# Design review: a nanobody against a Persephonella HEPN domain protein

The binder covers an acidic helix on the HEPN domain-containing protein from Persephonella, the long loop that follows it, and parts of neighbouring helices. Carboxylates lie beside hydrophobic side chains and exposed backbone. All structures and binding effects described here are computed, not measured.

Target sequence: MREDLITLAERELNEVATLLNESFCDDGLVFHHLRNGVLYLLKALAEEYNLDYEGIESISDLVALIERKTTVKFPEYMQSIIDLEDIMVPDDCTTSICYDPEMYGDILDAVENLKEFVEKEIESL

Starting nanobody: EVQLVESGGGVVQPGGSLRLSCAASGSVSNVRSMAWYRQAPGKQRELVALITSGGYTLSADSVKGRFTISRVNAKDTVYLQMNSLRPEDTALYYCYMKKREGHHNLDYWGQGTLVTVSS

Structure prediction before any mutation:
Amino acid sequence: MREDLITLAERELNEVATLLNESFCDDGLVFHHLRNGVLYLLKALAEEYNLDYEGIESISDLVALIERKTTVKFPEYMQSIIDLEDIMVPDDCTTSICYDPEMYGDILDAVENLKEFVEKEIESL
Amino acid sequence: EVQLVESGGGVVQPGGSLRLSCAASGSVSNVRSMAWYRQAPGKQRELVALITSGGYTLSADSVKGRFTISRVNAKDTVYLQMNSLRPEDTALYYCYMKKREGHHNLDYWGQGTLVTVSS
């Protein structure tokens, strides 16, 4: 189960890499895949700590659950990842985004650091 | 309850500039993001610019390089600096705020301020 979640996270992050290599605009597809990848990483960590995350579908809520129920303390870059959720728009609005490497660079680096952090935390259990 | 009040709209010539302001009043705890949206007649409301509580900003492709969102945290006020205005920027501009209460997102909208760009 944990291994399946890491595999799902890697698939989502590979989609991000593919989309950004094509350098085009869309209606938030890169953000969608980034968010899903982060959720899978956090759920994988929650699974290793035997936490009940049923019904939790936000990055900030999963981070809070893990930090409240375990000794895990996420590094400072986690705030950049949490902020990713705050750019999701209401369903009745449109969005047209061109992906700018300068804007996304820190977030992409933070997500890679999170992946390594989660993998190391899981290995230490 | 939160109230959002926009100001700074008006009529301007192409190439001109305007600065929109949005002041929030009421309960402003747990604000996750603030944004500007716009809606032209007969069109769907669209994101113009957004700023998160962490300070990240995002602009729509159509306004990138011309519009800048900023926030003064101490005043719970967000601004939209609009430069190099074009007729297609004509729209009703809405201030938006996302708050988090427990596990729920709450969306707040202002009443809008009209921007008209015409010769």

Numbering is sequential along each chain, with no antibody scheme applied. Initially, the binder's CDR1 and CDR2 face target Asp83, Asp86 and Ile87. Its framework lies along the target loop around Cys93 and Thr94, while CDR3 reaches target Pro90 and Asp61.

## Around target Asp86, Ile87 and Pro90

The first variant combines binder Leu50 to His, Gly54 to Thr and Tyr96 to Phe, and in the prediction it seems to hurt binding. Leu50 rests against target Ile87, Gly54 grazes Asp83, and Tyr96 lies on Pro90. The variant cannot be placed reliably, and no single mutation can be blamed.

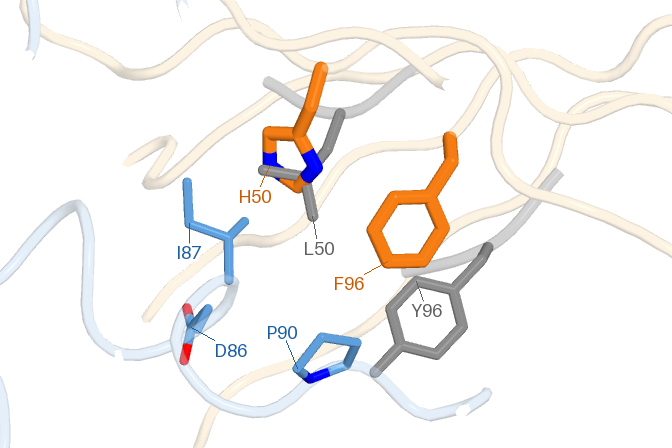
Leu50 to His and Tyr96 to Phe near target Asp86, Ile87 and Pro90, with old side chains gray, new ones orange and target residues blue. Dashes in these pictures mark polar contacts in a single prediction; only those that persist from model to model count as bonds in the text.

With binder Leu50 to Met, predicted affinity is essentially unaltered. Methionine keeps the contact with target Ile87, as another flexible hydrophobic residue might, although binder Leu58 loses target Met103. Leucine stays.

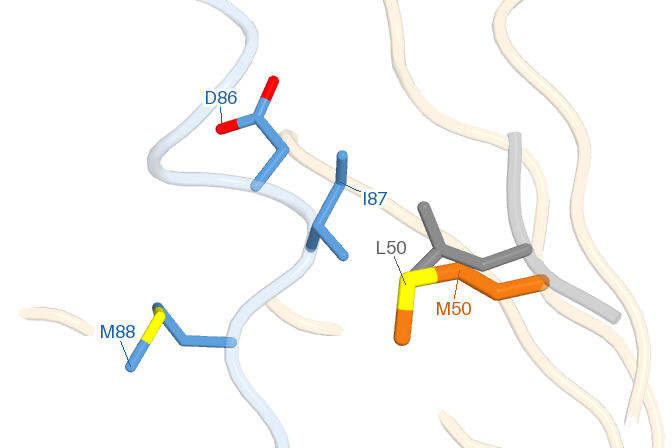
Leu50 to Met beside target Asp86, Ile87 and Met88.

The binder with Arg32 to Leu is a weaker predicted hit than the working design, which is still the starting sequence. In CDR1, Arg32 forms a salt bridge with target Asp86. The variant's binding mode is uncertain, but leucine cannot supply that charge pairing, which probably explains the loss.

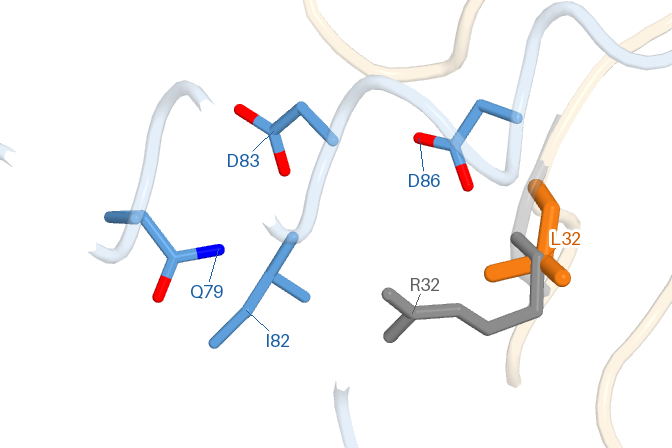
Arg32 to Leu near target Gln79, Asp83 and Asp86.

## The CDRs and the acidic surface

Together, binder Gly54 to Arg, His103 to Tyr and Leu106 to Ile seem to hurt modelled binding. Beforehand, Gly54 skims target Asp83, His103 in CDR3 hydrogen bonds to target Asp61, and Leu106 has no persistent partner. No dependable structure emerges, and the three effects cannot be separated.

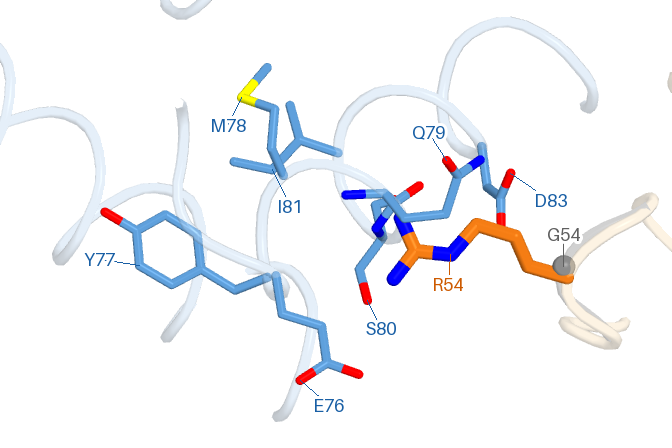
Gly54 to Arg, laid onto the earlier design's pose, near target Gln79, Ser80 and Asp83.

For binder Ser53 to Lys, computed affinity is about the same. This CDR2 serine only brushes target Asp83 and Asp86, and lysine finds no lasting contact. A positive charge that is merely near the acids apparently adds little, and the mutation is not kept.

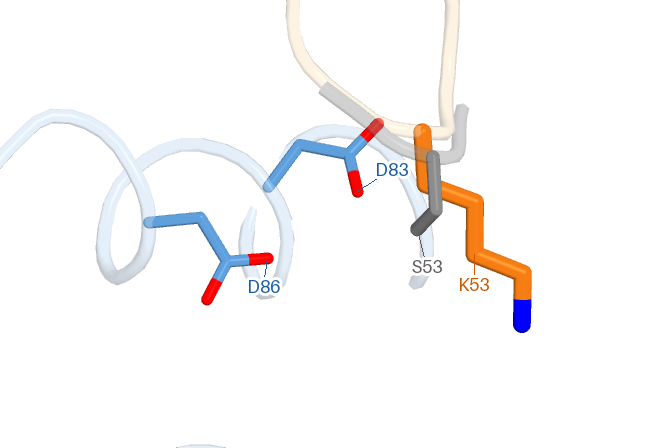
Ser53 to Lys near target Asp83 and Asp86.

Thr52 to His makes the binder a weaker predicted hit. In CDR2, Thr52 hydrogen bonds to target Asp83 and fits against both Asp83 and Asp86. An imidazole ring may be too bulky to replace that short hydroxyl side chain, though there is no trustworthy pose to confirm it.

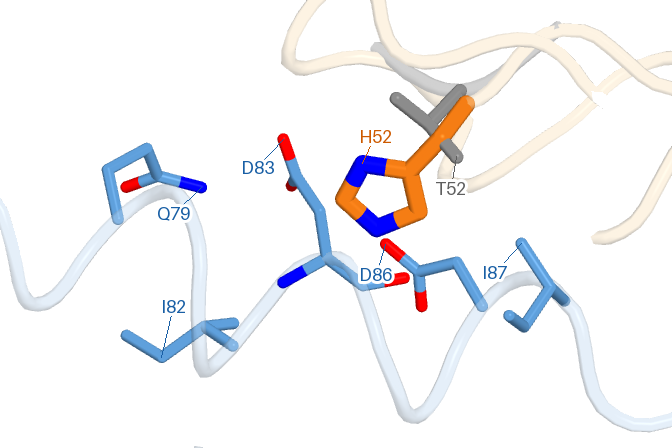
Thr52 to His, laid onto the earlier design's pose, near target Asp83, Asp86 and Ile87.

Binder Ser33 to Asn appears to harm predicted binding. The CDR1 serine hydrogen bonds to the backbone of target Asp86. The new contacts are unresolved, but the longer amide may not fit so close to the helix.

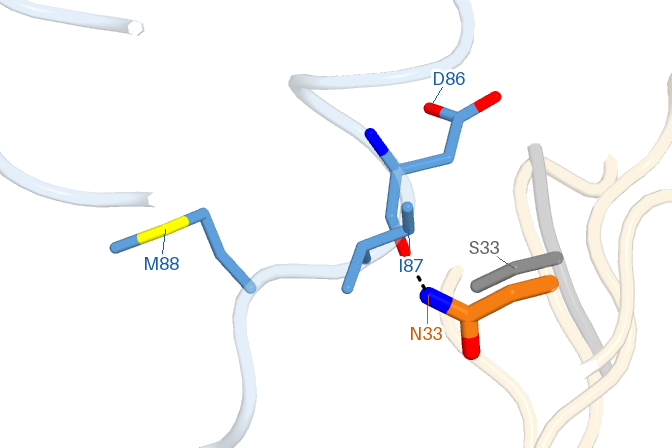
Ser33 to Asn beside target Asp86, Ile87 and Met88.

With binder Ser33 to Ala, Gly54 to Arg and Tyr56 to Phe, predicted affinity improves. Ala33 gives up the hydrogen bond to target Asp86, while Arg54 gains packing and a salt bridge with Asp83. Tyr56 had hydrogen bonded to target Ser80; without the hydroxyl, Phe56 settles against hydrophobic Ile87, Met103 and Tyr104. Elsewhere, binder Leu50 gains target Val89 and binder Leu58 gains Phe31, while some framework packing on Cys93 and Thr94 disappears.

The new charge pair and hydrophobic contacts plausibly outweigh the losses, but no mutation is isolated, and Arg54 also belongs to an earlier, weaker combination. All three mutations enter the working design.

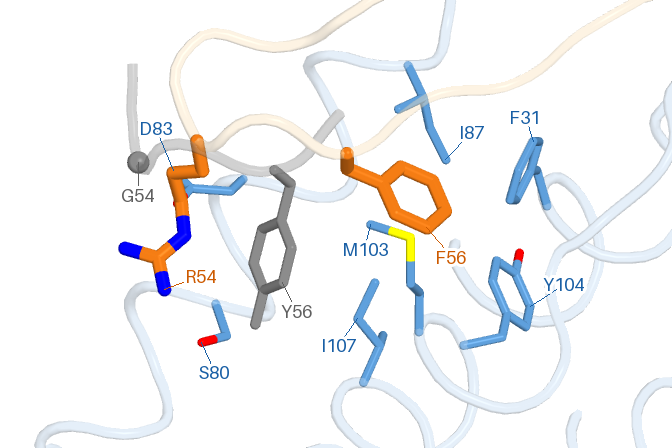
Tyr56 to Phe and Gly54 to Arg among target Ser80, Asp83, Ile87, Met103 and Tyr104.

## CDR1 and CDR2 between target Asp83 and Met103

The binder with Arg32 to Asn is predicted to be a weaker hit than this working design. Arginine still pairs with target Asp86, and a short, neutral amide presumably cannot substitute. The variant has no well-defined placement.

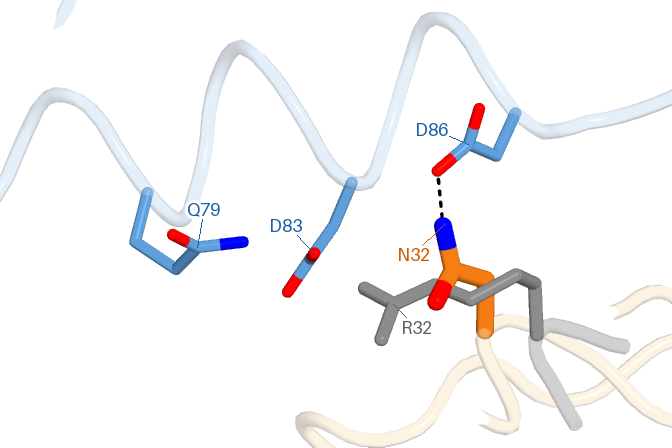
Arg32 to Asn near target Gln79, Asp83 and Asp86.

Binder Leu50 to Tyr seems to hurt computed binding severely. Leucine sits against target Ile87 and Val89, a hydrophobic spot that may not accommodate a large phenol ring. The model is too uncertain to show where the ring goes.

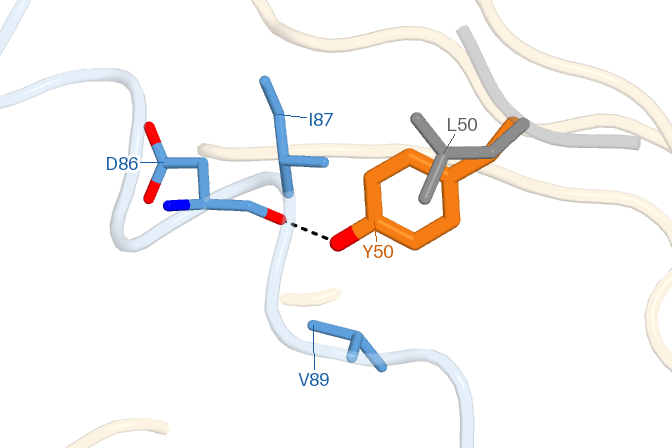
Leu50 to Tyr beside target Asp86, Ile87 and Val89.

For binder Gly55 to Pro, predicted affinity is greatly improved. Either residue makes only glancing contact with target Met103, so direct packing does not explain the gain. Other binder residues do gain contacts: Thr52 meets target Ile87, Arg54 meets Ser80, and Lys98 hydrogen bonds to the Asp86 backbone. Proline restricts the backbone where glycine leaves it free, and may hold CDR2 in a favorable shape. Pro55 is carried forward.

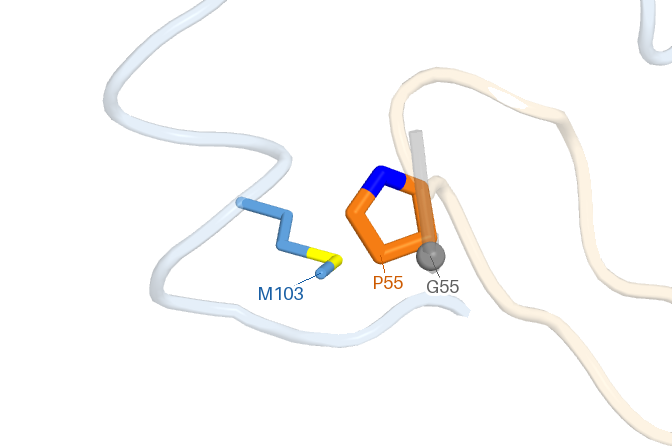
Gly55 to Pro beside target Met103.

Arg32 to Tyr makes the binder a far weaker predicted hit. In the working design, Arg32 now bridges to both target Asp83 and Asp86. Tyrosine yields no reliable complex, probably because its length and hydroxyl cannot replace a positive charge.

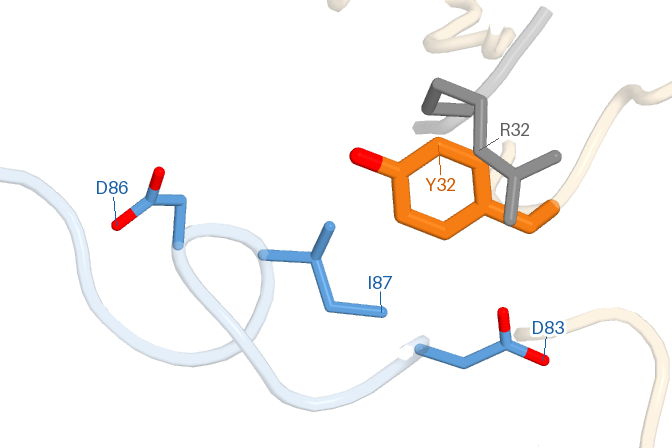
Arg32 to Tyr near target Asp83, Asp86 and Ile87.

Binder Leu50 to Tyr, now alongside Pro55, seems to damage predicted binding badly. Where leucine touches target Ile87 and Val89, tyrosine lies against Asp86, Ile87 and Met88 and hydrogen bonds to the Asp86 and Met88 backbones. However, binder Tyr37 loses its hydrogen bond to target Pro90, binder Arg45 its salt bridge to Asp91, and binder Leu58 its contact with Ile87. The ring appears to gain local contacts at the expense of the wider interface.

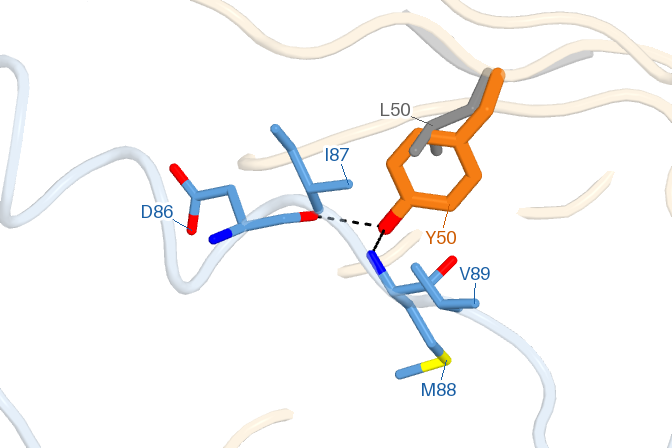
Leu50 to Tyr among target Asp86, Ile87, Met88 and Val89.

When binder Arg32 to Asn is repeated with Pro55 present, expected affinity is severely compromised. Asparagine cannot keep the salt bridges to target Asp83 and Asp86, and no convincing pose results. The larger penalty this time may reflect arginine's added pairing with Asp83.

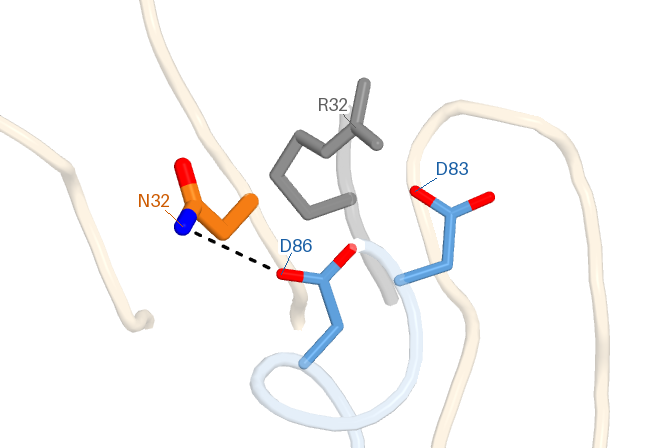
Arg32 to Asn beside target Asp83 and Asp86.

The binder with Phe56 to Arg is a stronger predicted hit than the working design. Phenylalanine lies on target Ile87 and Met103. Arginine instead forms salt bridges with Asp83 and Asp106, hydrogen bonds to the Met103 backbone and rests against Ile107. Its long chain and charged tip seem suited to this mixed surface.

The binder also shifts. Its Tyr37 and Gln44 regain packing on the target loop, while Arg32 loses target Asp83, Arg45 loses Asp91, and Tyr37 loses its hydrogen bond to Pro90. The gain may therefore not be purely local. Arg56 joins the working design.

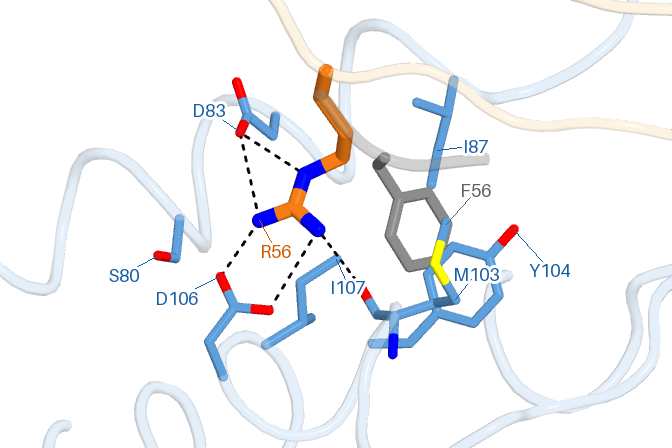
Phe56 to Arg among target Asp83, Ile87, Met103, Asp106 and Ile107.

## Along the target loop at Pro90 and Ile97

Combining binder Ala33 to Val, Leu58 to Ile and Tyr96 to Arg seems to hurt modelled binding greatly. Ala33 lightly touches target Asp86, Leu58 sits among Ile87, Ile97 and Tyr104, and Tyr96 covers Pro90. Added branching near the backbone or loss of the ring could be responsible, but without a credible structure or separate variants here, the cause stays open.

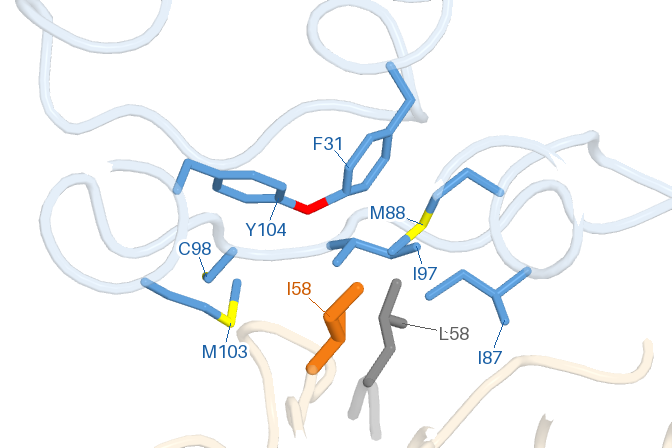
Leu58 to Ile near target Phe31, Ile87, Ile97 and Tyr104.

For binder Tyr96 to Asn alone, predicted affinity is severely compromised. Aromatic rings pack well against proline, and a small polar amide probably cannot cover target Pro90 as this CDR3 tyrosine does. The variant's own contacts are undetermined.

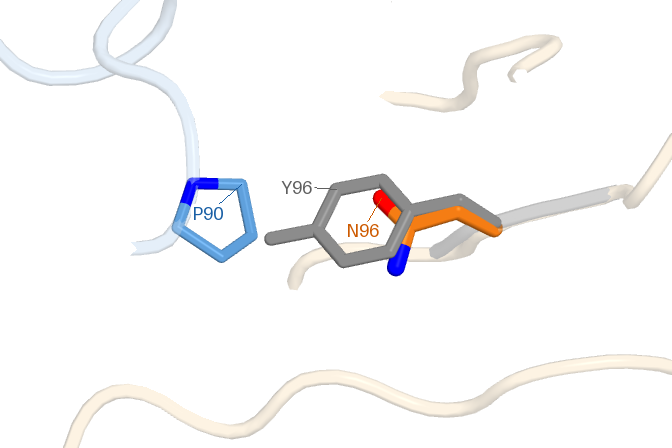
Tyr96 to Asn, laid onto the earlier design's pose, beside target Pro90.

The binder with Leu58 to Lys is predicted to be comparable to the working design. Lysine retains packing on target Ile97 and Tyr104, exchanges packing on Ile87 for a backbone hydrogen bond, and adds a salt bridge to Asp27. Framework contacts along the target loop are both gained and lost. These trades, or the cost of partly burying a charge, may cancel the new bonds. Leu58 stays.

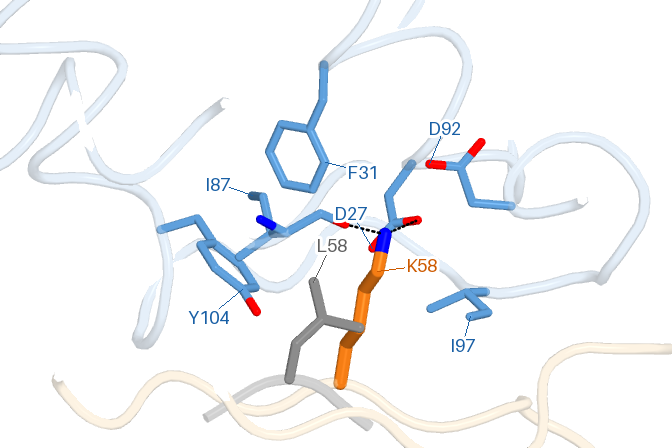
Leu58 to Lys among target Asp27, Ile87, Ile97 and Tyr104.

## The whole interface

The best design carries Ser33 to Ala, Gly54 to Arg, Gly55 to Pro and Tyr56 to Arg. It is predicted to bind far better than the start, with a confidently modelled interface.

Final sequence: EVQLVESGGGVVQPGGSLRLSCAASGSVSNVRAMAWYRQAPGKQRELVALITSRPRTLSADSVKGRFTISRVNAKDTVYLQMNSLRPEDTALYYCYMKKREGHHNLDYWGQGTLVTVSS

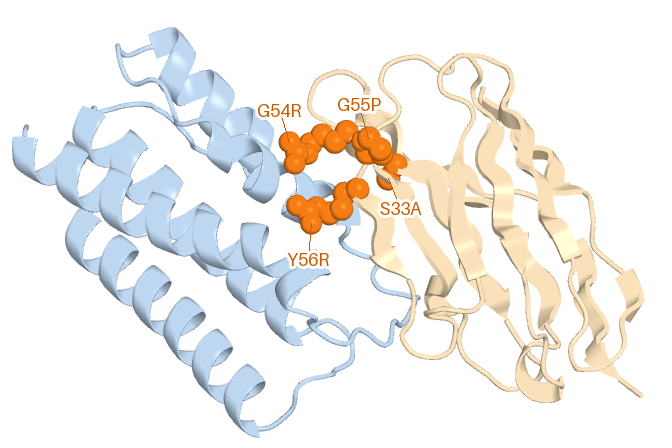
The final complex, with the target pale blue, the binder pale orange and side chains that differ from the start as orange spheres.

The predictions favor positive side chains that reach specific target carboxylates: binder Arg32 to Asp86, Arg56 to Asp83 and Asp106, and Arg54 to Asp83, although Arg54 is never tested alone. They also favor proline at binder position 55, leucine or methionine at 50 against target Ile87, and tyrosine at 96 over Pro90. Binder position 33 appears best kept small, while 58 accepts leucine or lysine.

Around this centre, binder Arg45 and Leu47 make backbone hydrogen bonds with target Thr94, binder Lys64 pairs with target Asp100, and binder Arg100 pairs with target Asp61. These contacts are present in both the starting and final models but are not probed by mutation. The predictions argue against neutral replacements at binder position 32, tyrosine at 50, histidine at 52, and asparagine at 33 or 96.